The target was a bacterial Mop domain-containing protein.

Target sequence: MLAAVVAERDEKWHLARVEFPGGSLWVRDGGHVPGQLVRVRILARDVSIALAPVNGTSIQNCLPATVEEMAADRHPALSLLRLKAGPSPLLARLTQRSAAGLALVPGKAVRVQIKAVALIG

Starting binder sequence: SNYTEKEIKEIEKDFKKVLEEYRKTGDSAPIFRILVRLMKQAGGDEKLNELLDEFLDEGNDIVLSQ

Co-folded model of the target and the binder:
């Protein structure tokens, strides 16, 4: 569970923006008020990677990050990555094909992408 | 399963020790490395893969919690 603070609510769309060391995330509105501490679950399979911000996407969350480590996953098609968004570490599970196609290596600057619907409060 | 109940308990104990060290140091690299080691060790073992699914589902909760 990611510890974060509610920064604002979008009442029209029923989303809340929460802040943590490393950036902010739009999540489904849990009925919390601005200033309230909340916990957000981010699954490794729901963290996607792009090399730059992407226009024309349904993905609501895009954070700058650096690739710290990479390893083969237990499934031969997958890789496990450790990323850092500011001081906050993140795990991501990707296909080996996409990791290769993006030329991901330790030290590379990337953007992590997370759909607001994938986040569990 | 190639692992006994006792061996599974020892793996869980080792993982909990790594989590305690993470909470003290703030260094997430040992958590990543134990997950990688367990994934290689599990192969097709059903019991160990079930345990890994639990650790992977909690993975970002673990590394983002201090």
């Amino acid at each position: 569970m990611l510890a974060a603070v509610v920064a604002e609510r979008d009442e029209k769309w029923h989303l809340a923006r929460v802040e943590f060391p490393g950036g902010s995330l739009w999540v489904r509105d849990g009925g919390h008020v601005p200033g309230q501490l909340v916990r957000v679950r981010i699954l490794a399979r729901d963290v996607s990677i792009a090399l730059a911000p992407v226009n024309g996407t349904s993905i609501q969350n895009c954070l700058p990050a650096t690739v710290e480590e990479m390893a083969a996953d237990r499934h031969p098609a997958l890789s496990l990555l450790r990323l850092k968004a500011g001081p906050s570490p993140l795990l991501a599970r990707l296909t080996q094909r996409s990791a290769a196609g993006l030329a991901l290596v330790p030290g590379k600057a990337v953007r992590v992408q997370i759909k607001a619907v994938a986040l569990i409060g | 399963s190639n692992y006994t109940e006792k061996e599974i308990k020892e793996i869980e104990k080792d993982f909990k020790k790594v989590l305690e060290e993470y909470r003290k140091t703030g260094d997430s690299a040992p958590i990543f490395r134990i997950l990688v080691r367990l994934m290689k060790q599990a192969g097709g073992d059903e019991k160990l893969n079930e345990l890994l699914d639990e650790f992977l589902d909690e993975g970002n909760d673990i590394v983002l919690s201090q």

All structures, and the effect of every sequence change, were predicted by computer rather than measured.

## Mutant 1

In the binder's second helix, Ala29 was changed to Leu and Phe32 to Tyr. The mutant ranked worse than the starting design. Phe32 had nestled among target residues Glu69 to Ala71 and Leu80 to Arg82, while Ala29 only grazed the surface. Burying a hydroxyl there may have been costly, but no reliable complex emerged to show this.

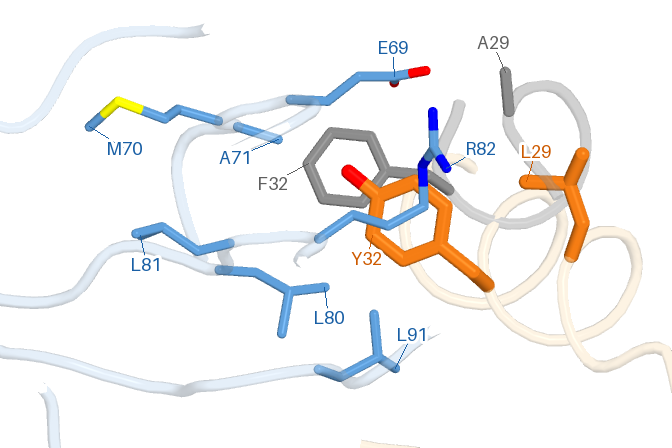
Phe32 to Tyr and Ala29 to Leu, with old side chains in gray, new ones in orange, and target residues including Glu69, Leu80 and Arg82 in blue. Here and below, any dashes link polar atoms that lie close in one sampled model; only those that persist from model to model count as bonds in the text.

## Mutant 2

The binder replacements Ser28 to Asn, Phe32 to Ala and Leu56 to Phe lowered computed binding. Ser28 had hydrogen-bonded to target Arg82, and Leu56 had touched target Leu80 and Arg93. The mutant's placement was uncertain, but alanine probably could not fill the space left by the Phe32 ring.

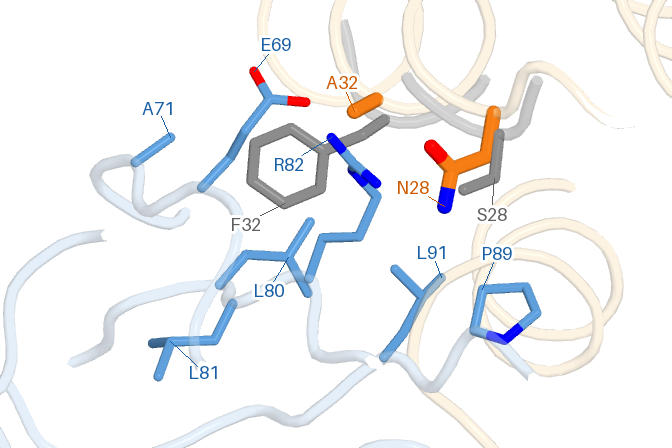
Phe32 to Ala and Ser28 to Asn, overlaid on the earlier pose, near target Leu80, Arg82 and Pro89.

## Mutant 3

Leu56 to Ile, in the binder's third helix, was predicted to stabilize the complex, and this mutant became the current lead. Isoleucine, which branches closer to the backbone, kept the contact with target Arg93 but left target Leu80, which binder Leu35 now touched. Binder Arg33 lost its salt bridge to target Glu69. These exchanges did not clearly explain the gain.

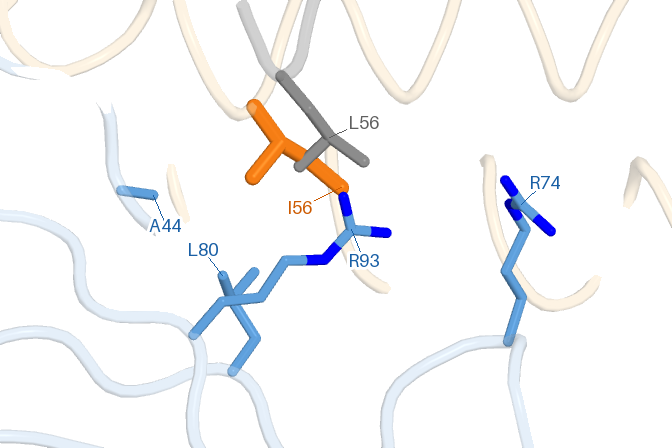
Leu56 to Ile beside target Leu80 and Arg93.

## Mutant 4

Binder Asn49 and Asp57 were both changed to Trp, and computed binding fell sharply. In the current lead, these third-helix residues lay against target Arg74 and Leu43, respectively. Two large indole rings may have crowded the interface, although the new contacts could not be established.

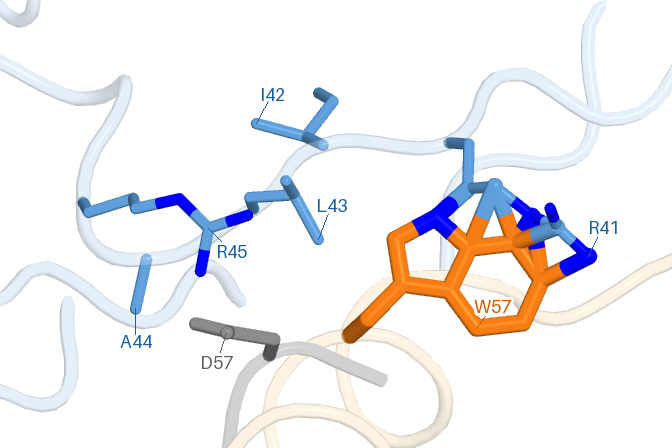
Asp57 to Trp near target Leu43, Ala44 and Arg45.

## Mutant 5

Ala29 to Val, Leu35 to Arg and Ile56 to Arg were together predicted to be very harmful. Binder Leu35 had rested on target Leu80, and binder Ile56 on target Arg93. No dependable arrangement was found. Adding two positive charges near an arginine-rich surface plausibly replaced nonpolar packing with repulsion.

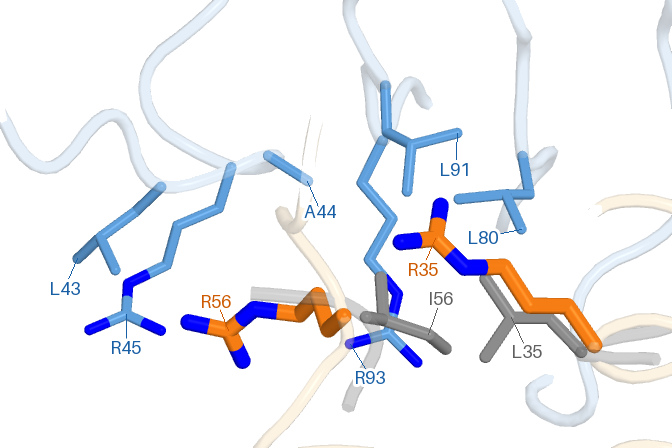
Ile56 to Arg and Leu35 to Arg, overlaid on the earlier pose, near target Arg45, Leu80 and Arg93.

## Mutant 6

With Leu35 to Val and Asp61 to Glu, the binder ranked worse than the current lead and could not be placed with confidence. Both replacements preserved chemistry but altered reach. Valine may have fallen short of target Leu80, or the longer glutamate may have fitted the salt bridge to target Arg41 less well.

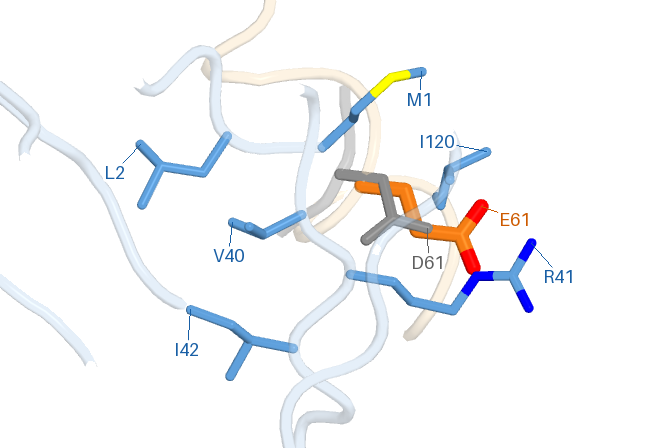
Asp61 to Glu near target Met1 and Arg41.

## Mutant 7

Three replacements in the binder's third helix, Glu58 to Ile, Asp61 to Glu and Leu64 to Ile, were predicted to destabilize the complex. Glu58 had no regular partner, whereas Asp61 had paired with target Arg41 and Leu64 had touched target Ile42 and Leu90. The latter two replacements were thus likelier causes, though the mutant's geometry remained uncertain.

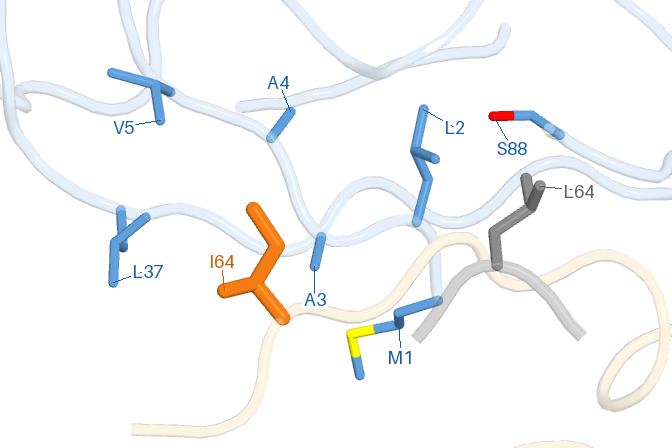
Leu64 to Ile, overlaid on the earlier pose, near target Leu2, Ala3 and Leu37.

## Mutant 8

Binder Leu35 was changed to Glu, Asn49 to Thr and Leu64 to Gln. The result ranked far worse. The leucines had covered target Leu80, Ile42 and Leu90, and Asn49 had met target Arg74. Polar side chains presumably suited the leucines' hydrophobic partners poorly, but there was no trustworthy structure to confirm it.

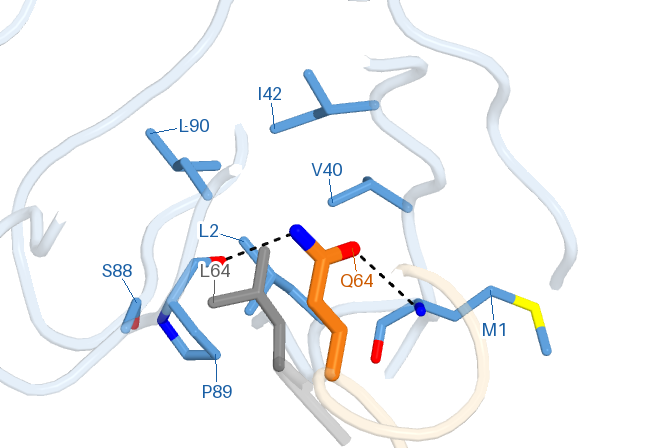
Leu64 to Gln near target Leu2, Ile42 and Leu90.

## Mutant 9

Ser28 to Tyr, Ile56 to Trp and Asn60 to Trp sent computed binding steeply down. Binder Ser28 had hydrogen-bonded to target Arg82, and binder Asn60 to the backbone of target Ile42 and Leu91. Large aromatic groups probably could not reproduce these close polar contacts, and the mutant found no well-defined position.

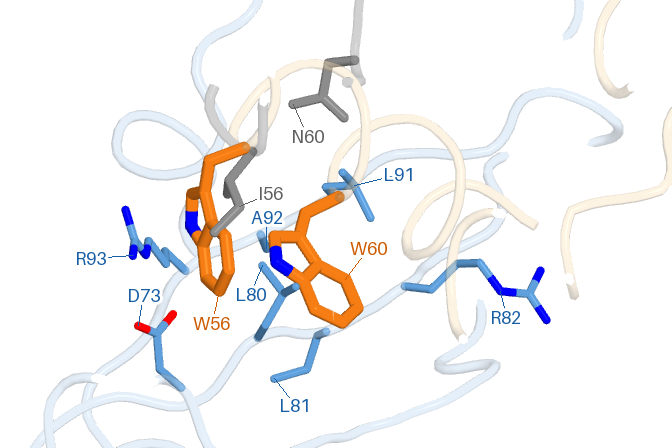
Asn60 to Trp and Ile56 to Trp, overlaid on the earlier pose, near target Leu80, Leu91 and Arg93.

## Mutant 10

The binder replacements Tyr22 to Gln, Met39 to Ala and Asn49 to Ala were predicted to be helpful, and all three joined Ile56 in the current lead. Both alanines still touched target Arg74, although position 39 lost target Leu80, and Gln22 stayed peripheral. Binder Ala42 now reached target Arg74, while binder Asp53 lost its salt bridge there. Smaller side chains may have allowed a closer approach, but no single replacement could be credited.

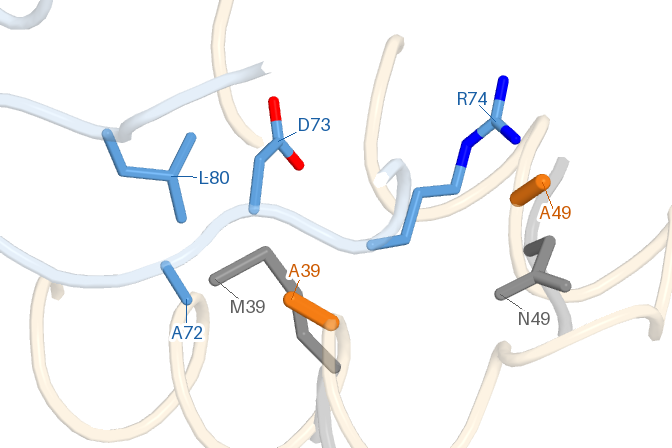
Met39 to Ala and Asn49 to Ala beside target Asp73, Arg74 and Leu80.

## Mutant 11

Binder Ser28 was changed to Asp, Phe32 to Tyr and Gly59 to Trp. Computed binding went down. The binder shifted, moving Tyr32 off the target's Ala71 and Leu80 toward Pro89 and Leu90. Asp28 lost the hydrogen bond to target Arg82 and, like Trp59, met target Met1. The new contacts apparently did not compensate for the old ones.

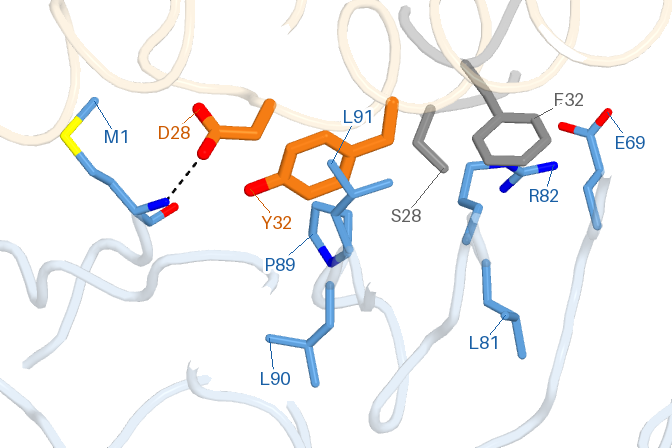
Phe32 to Tyr and Ser28 to Asp near target Met1, Arg82 and Pro89.

## Mutant 12

Gly43 to Pro and Val63 to Phe ranked better as a pair and were carried forward. Pro43, in a binder loop, only brushed target Arg74, while Phe63 retained valine's contact with target Arg39. Binder Asp53 recovered its salt bridge to target Arg74, and binder Ile56 gained target Leu80. Proline may have stiffened the loop favorably, though its effect was not isolated.

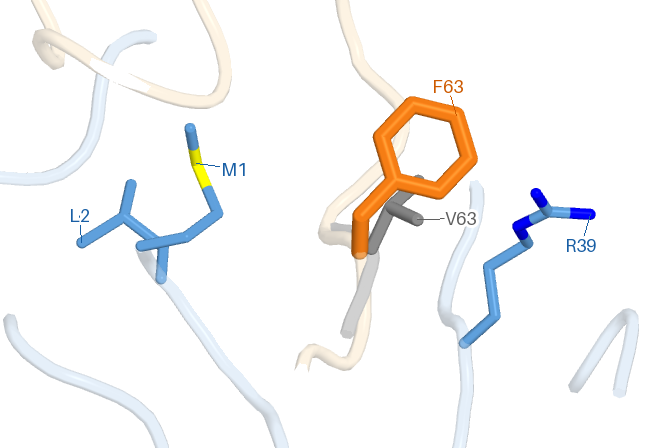
Val63 to Phe near target Met1, Leu2 and Arg39.

## Mutant 13

The single binder replacement Ala49 to Pro was predicted to destabilize the complex greatly. Proline still touched target Arg74, but binder Ala42 and Leu52 no longer did, and binder Ile56 left target Leu80. Because proline restricts the backbone and lacks an amide hydrogen, it probably distorted the third helix, which had accommodated both asparagine and alanine here.

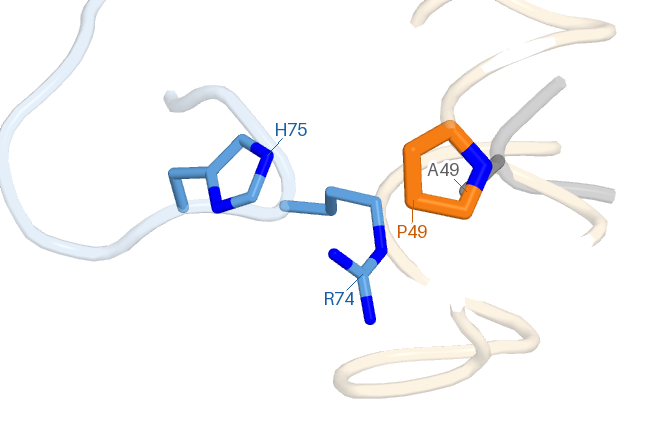
Ala49 to Pro beside target Arg74 and His75.

## Mutant 14

A binder carrying Val36 to Gly, Asp57 to Asn and Leu64 to Tyr ranked far below the current lead. Glycine gave up the contact with target Ala71, and Asn57 lacked aspartate's hydrogen bond to the backbone of target Ala44. Leu64 had by now settled against target Ala3, Ala4, Leu37 and Val38, whereas tyrosine met target Arg39 instead. Any of these losses could have contributed.

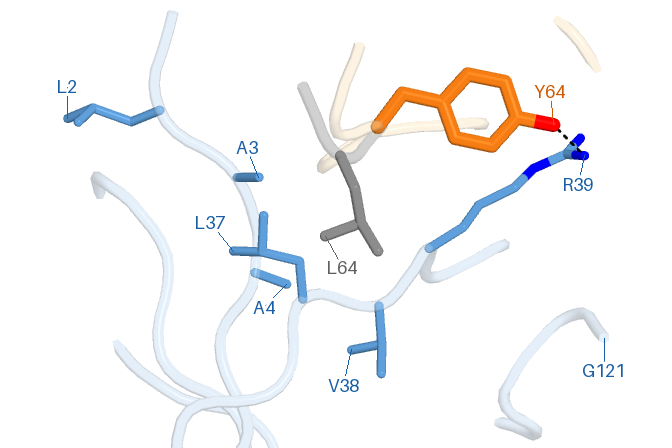
Leu64 to Tyr near target Ala3, Leu37 and Arg39.

## Mutant 15

The next binder replacements were Asp57 to Tyr, Ile62 to Leu and Leu64 to Val. They were predicted to be strongly harmful. Tyr57 hydrogen-bonded to target Arg41 in place of Ala44. Leu62 kept a backbone hydrogen bond with target Val40 but lost target Phe20, and Val64 left its nonpolar patch for target Arg39. Reduced hydrophobic burial was one plausible cause.

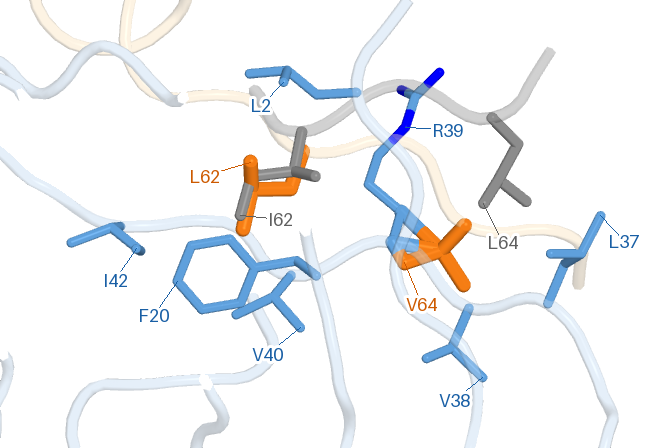
Leu64 to Val and Ile62 to Leu near target Phe20, Arg39 and Val40, with the old binder overlaid on the new pose.

## Mutant 16

Binder Asp27, Pro43 and Asn60 were each changed to Trp, and computed binding dropped markedly. In a shifted complex, the loop residues found partners, Trp27 on target Leu90 and Leu91 and Trp43 on target Arg74 and Pro76. Position 60, however, lost its hydrogen bonds to the target backbone, and binder Ser28 parted from target Arg82. These losses seemingly outweighed the added packing.

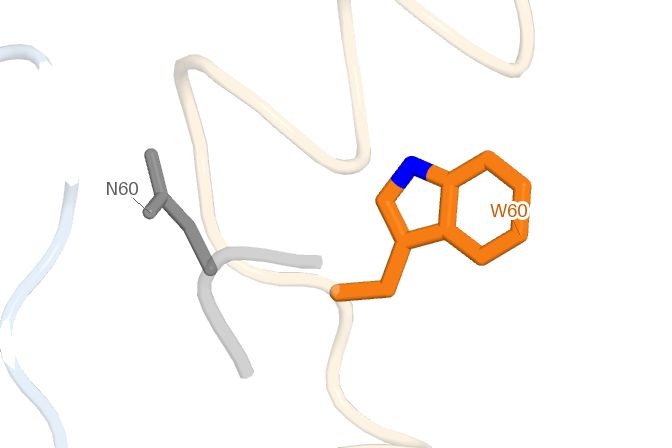
Asn60 to Trp, with the old binder overlaid on the new pose and no target residue near enough to draw.

## Mutant 17

Changing binder Pro43 and Ser65 to Trp was predicted to be harmful. Trp43 lay on target His75 and Pro76, and Trp65 exchanged target Met1 for Pro87, Ser88 and Pro89. Meanwhile, binder Asp61 lost packing against target Arg41, and binder Leu64 against target Ala3, suggesting that accommodating the rings disturbed existing contacts.

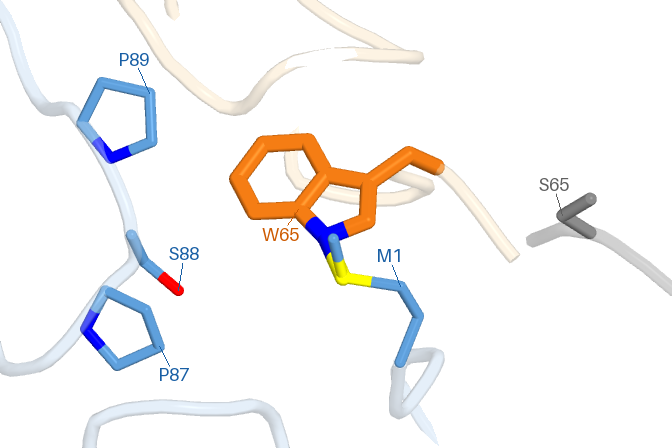
Ser65 to Trp near target Met1, Pro87 and Pro89, with the old binder overlaid on the new pose.

## Mutant 18

Binder Lys17 was changed to Ala, Glu54 to Arg and Gly59 to Ala. Computed binding went up, making this the current lead. Only Ala59 even grazed the target, at Leu91, so the effect was presumably indirect, perhaps through alanine's preference for helices. The binder shifted, its Phe63 reaching target Pro89 and Leu91 and its Asp61 forming a backbone hydrogen bond with target Met1, while its Asn60 lost one to target Ile42.

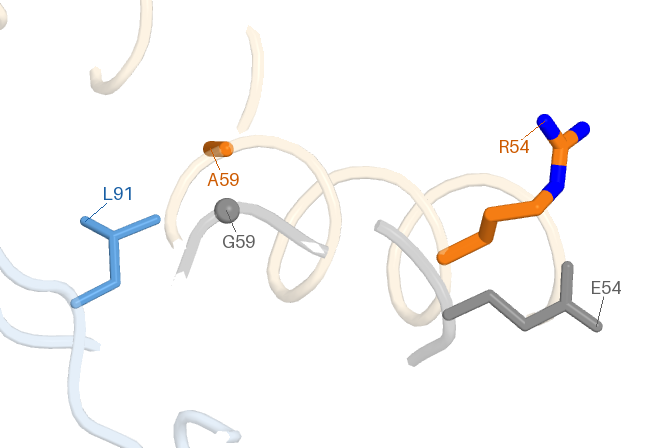
Gly59 to Ala and Glu54 to Arg, with target Leu91.

## Mutant 19

Gln22 to Phe, in the binder's first helix, was predicted to be harmless but of no clear benefit, and it was not kept. The ring rested on target Pro89, which glutamine had only skimmed. Extra contact at this edge apparently mattered little.

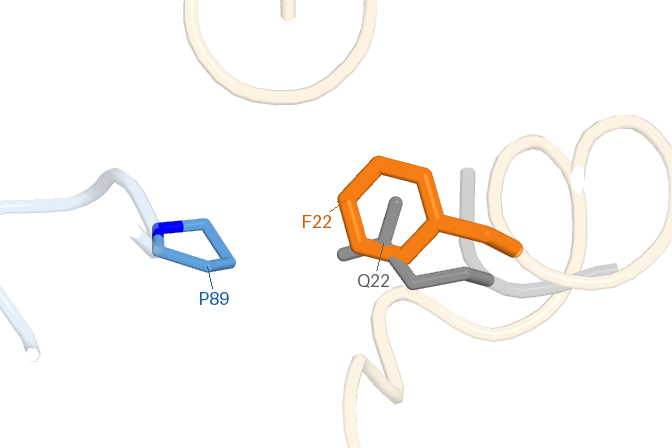
Gln22 to Phe beside target Pro89.

## The final design

Mutant 18 was the best design overall, ranking far above the start with a confidently predicted interface. It carried Lys17 to Ala, Tyr22 to Gln, Met39 to Ala, Gly43 to Pro, Asn49 to Ala, Glu54 to Arg, Leu56 to Ile, Gly59 to Ala and Val63 to Phe.

Final binder sequence: SNYTEKEIKEIEKDFKAVLEEQRKTGDSAPIFRILVRLAKQAPGDEKLAELLDRFIDEANDIFLSQ

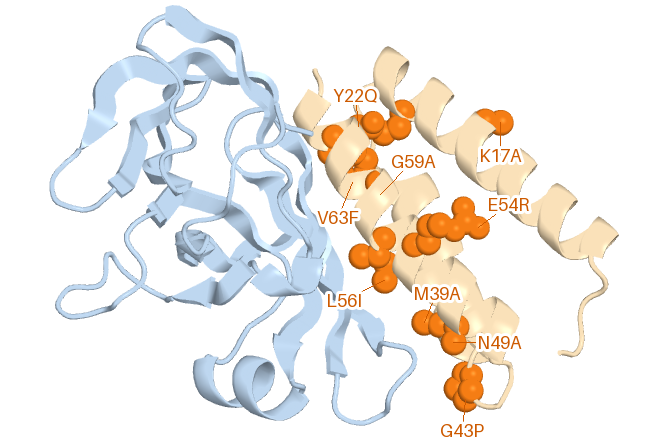
The final complex, with the target in pale blue, the binder in pale orange and side chains that differ from the start as orange spheres.

The predictions favored a hydrophobic face built from the binder's second and third helices. Binder Phe32 and Ile56 covered target Leu80 and Leu91, Val36 met target Ala71, Phe63 lay on target Pro89 and Leu91, and Leu64 touched target Leu2, Ile42 and Leu90. Of the retained replacements, only Ile56 was tested alone.

Around this face, the predictions favored short polar side chains. Binder Asp53, Asp57 and Asp61 formed salt bridges with the target's arginines, Ser28 hydrogen-bonded to target Arg82, and Asn60 to the backbone of target Leu91. Alanine suited binder positions 39, 49 and 59, and proline suited the loop at 43.

The clearest thing to avoid was proline at helical position 49. With less certainty, because the replacements came in groups, the predictions also disfavored added tryptophans, charged residues at binder position 35, arginine at 56, and the loss of binder Ser28, Phe32, Asp57, Asn60, Asp61 or Leu64.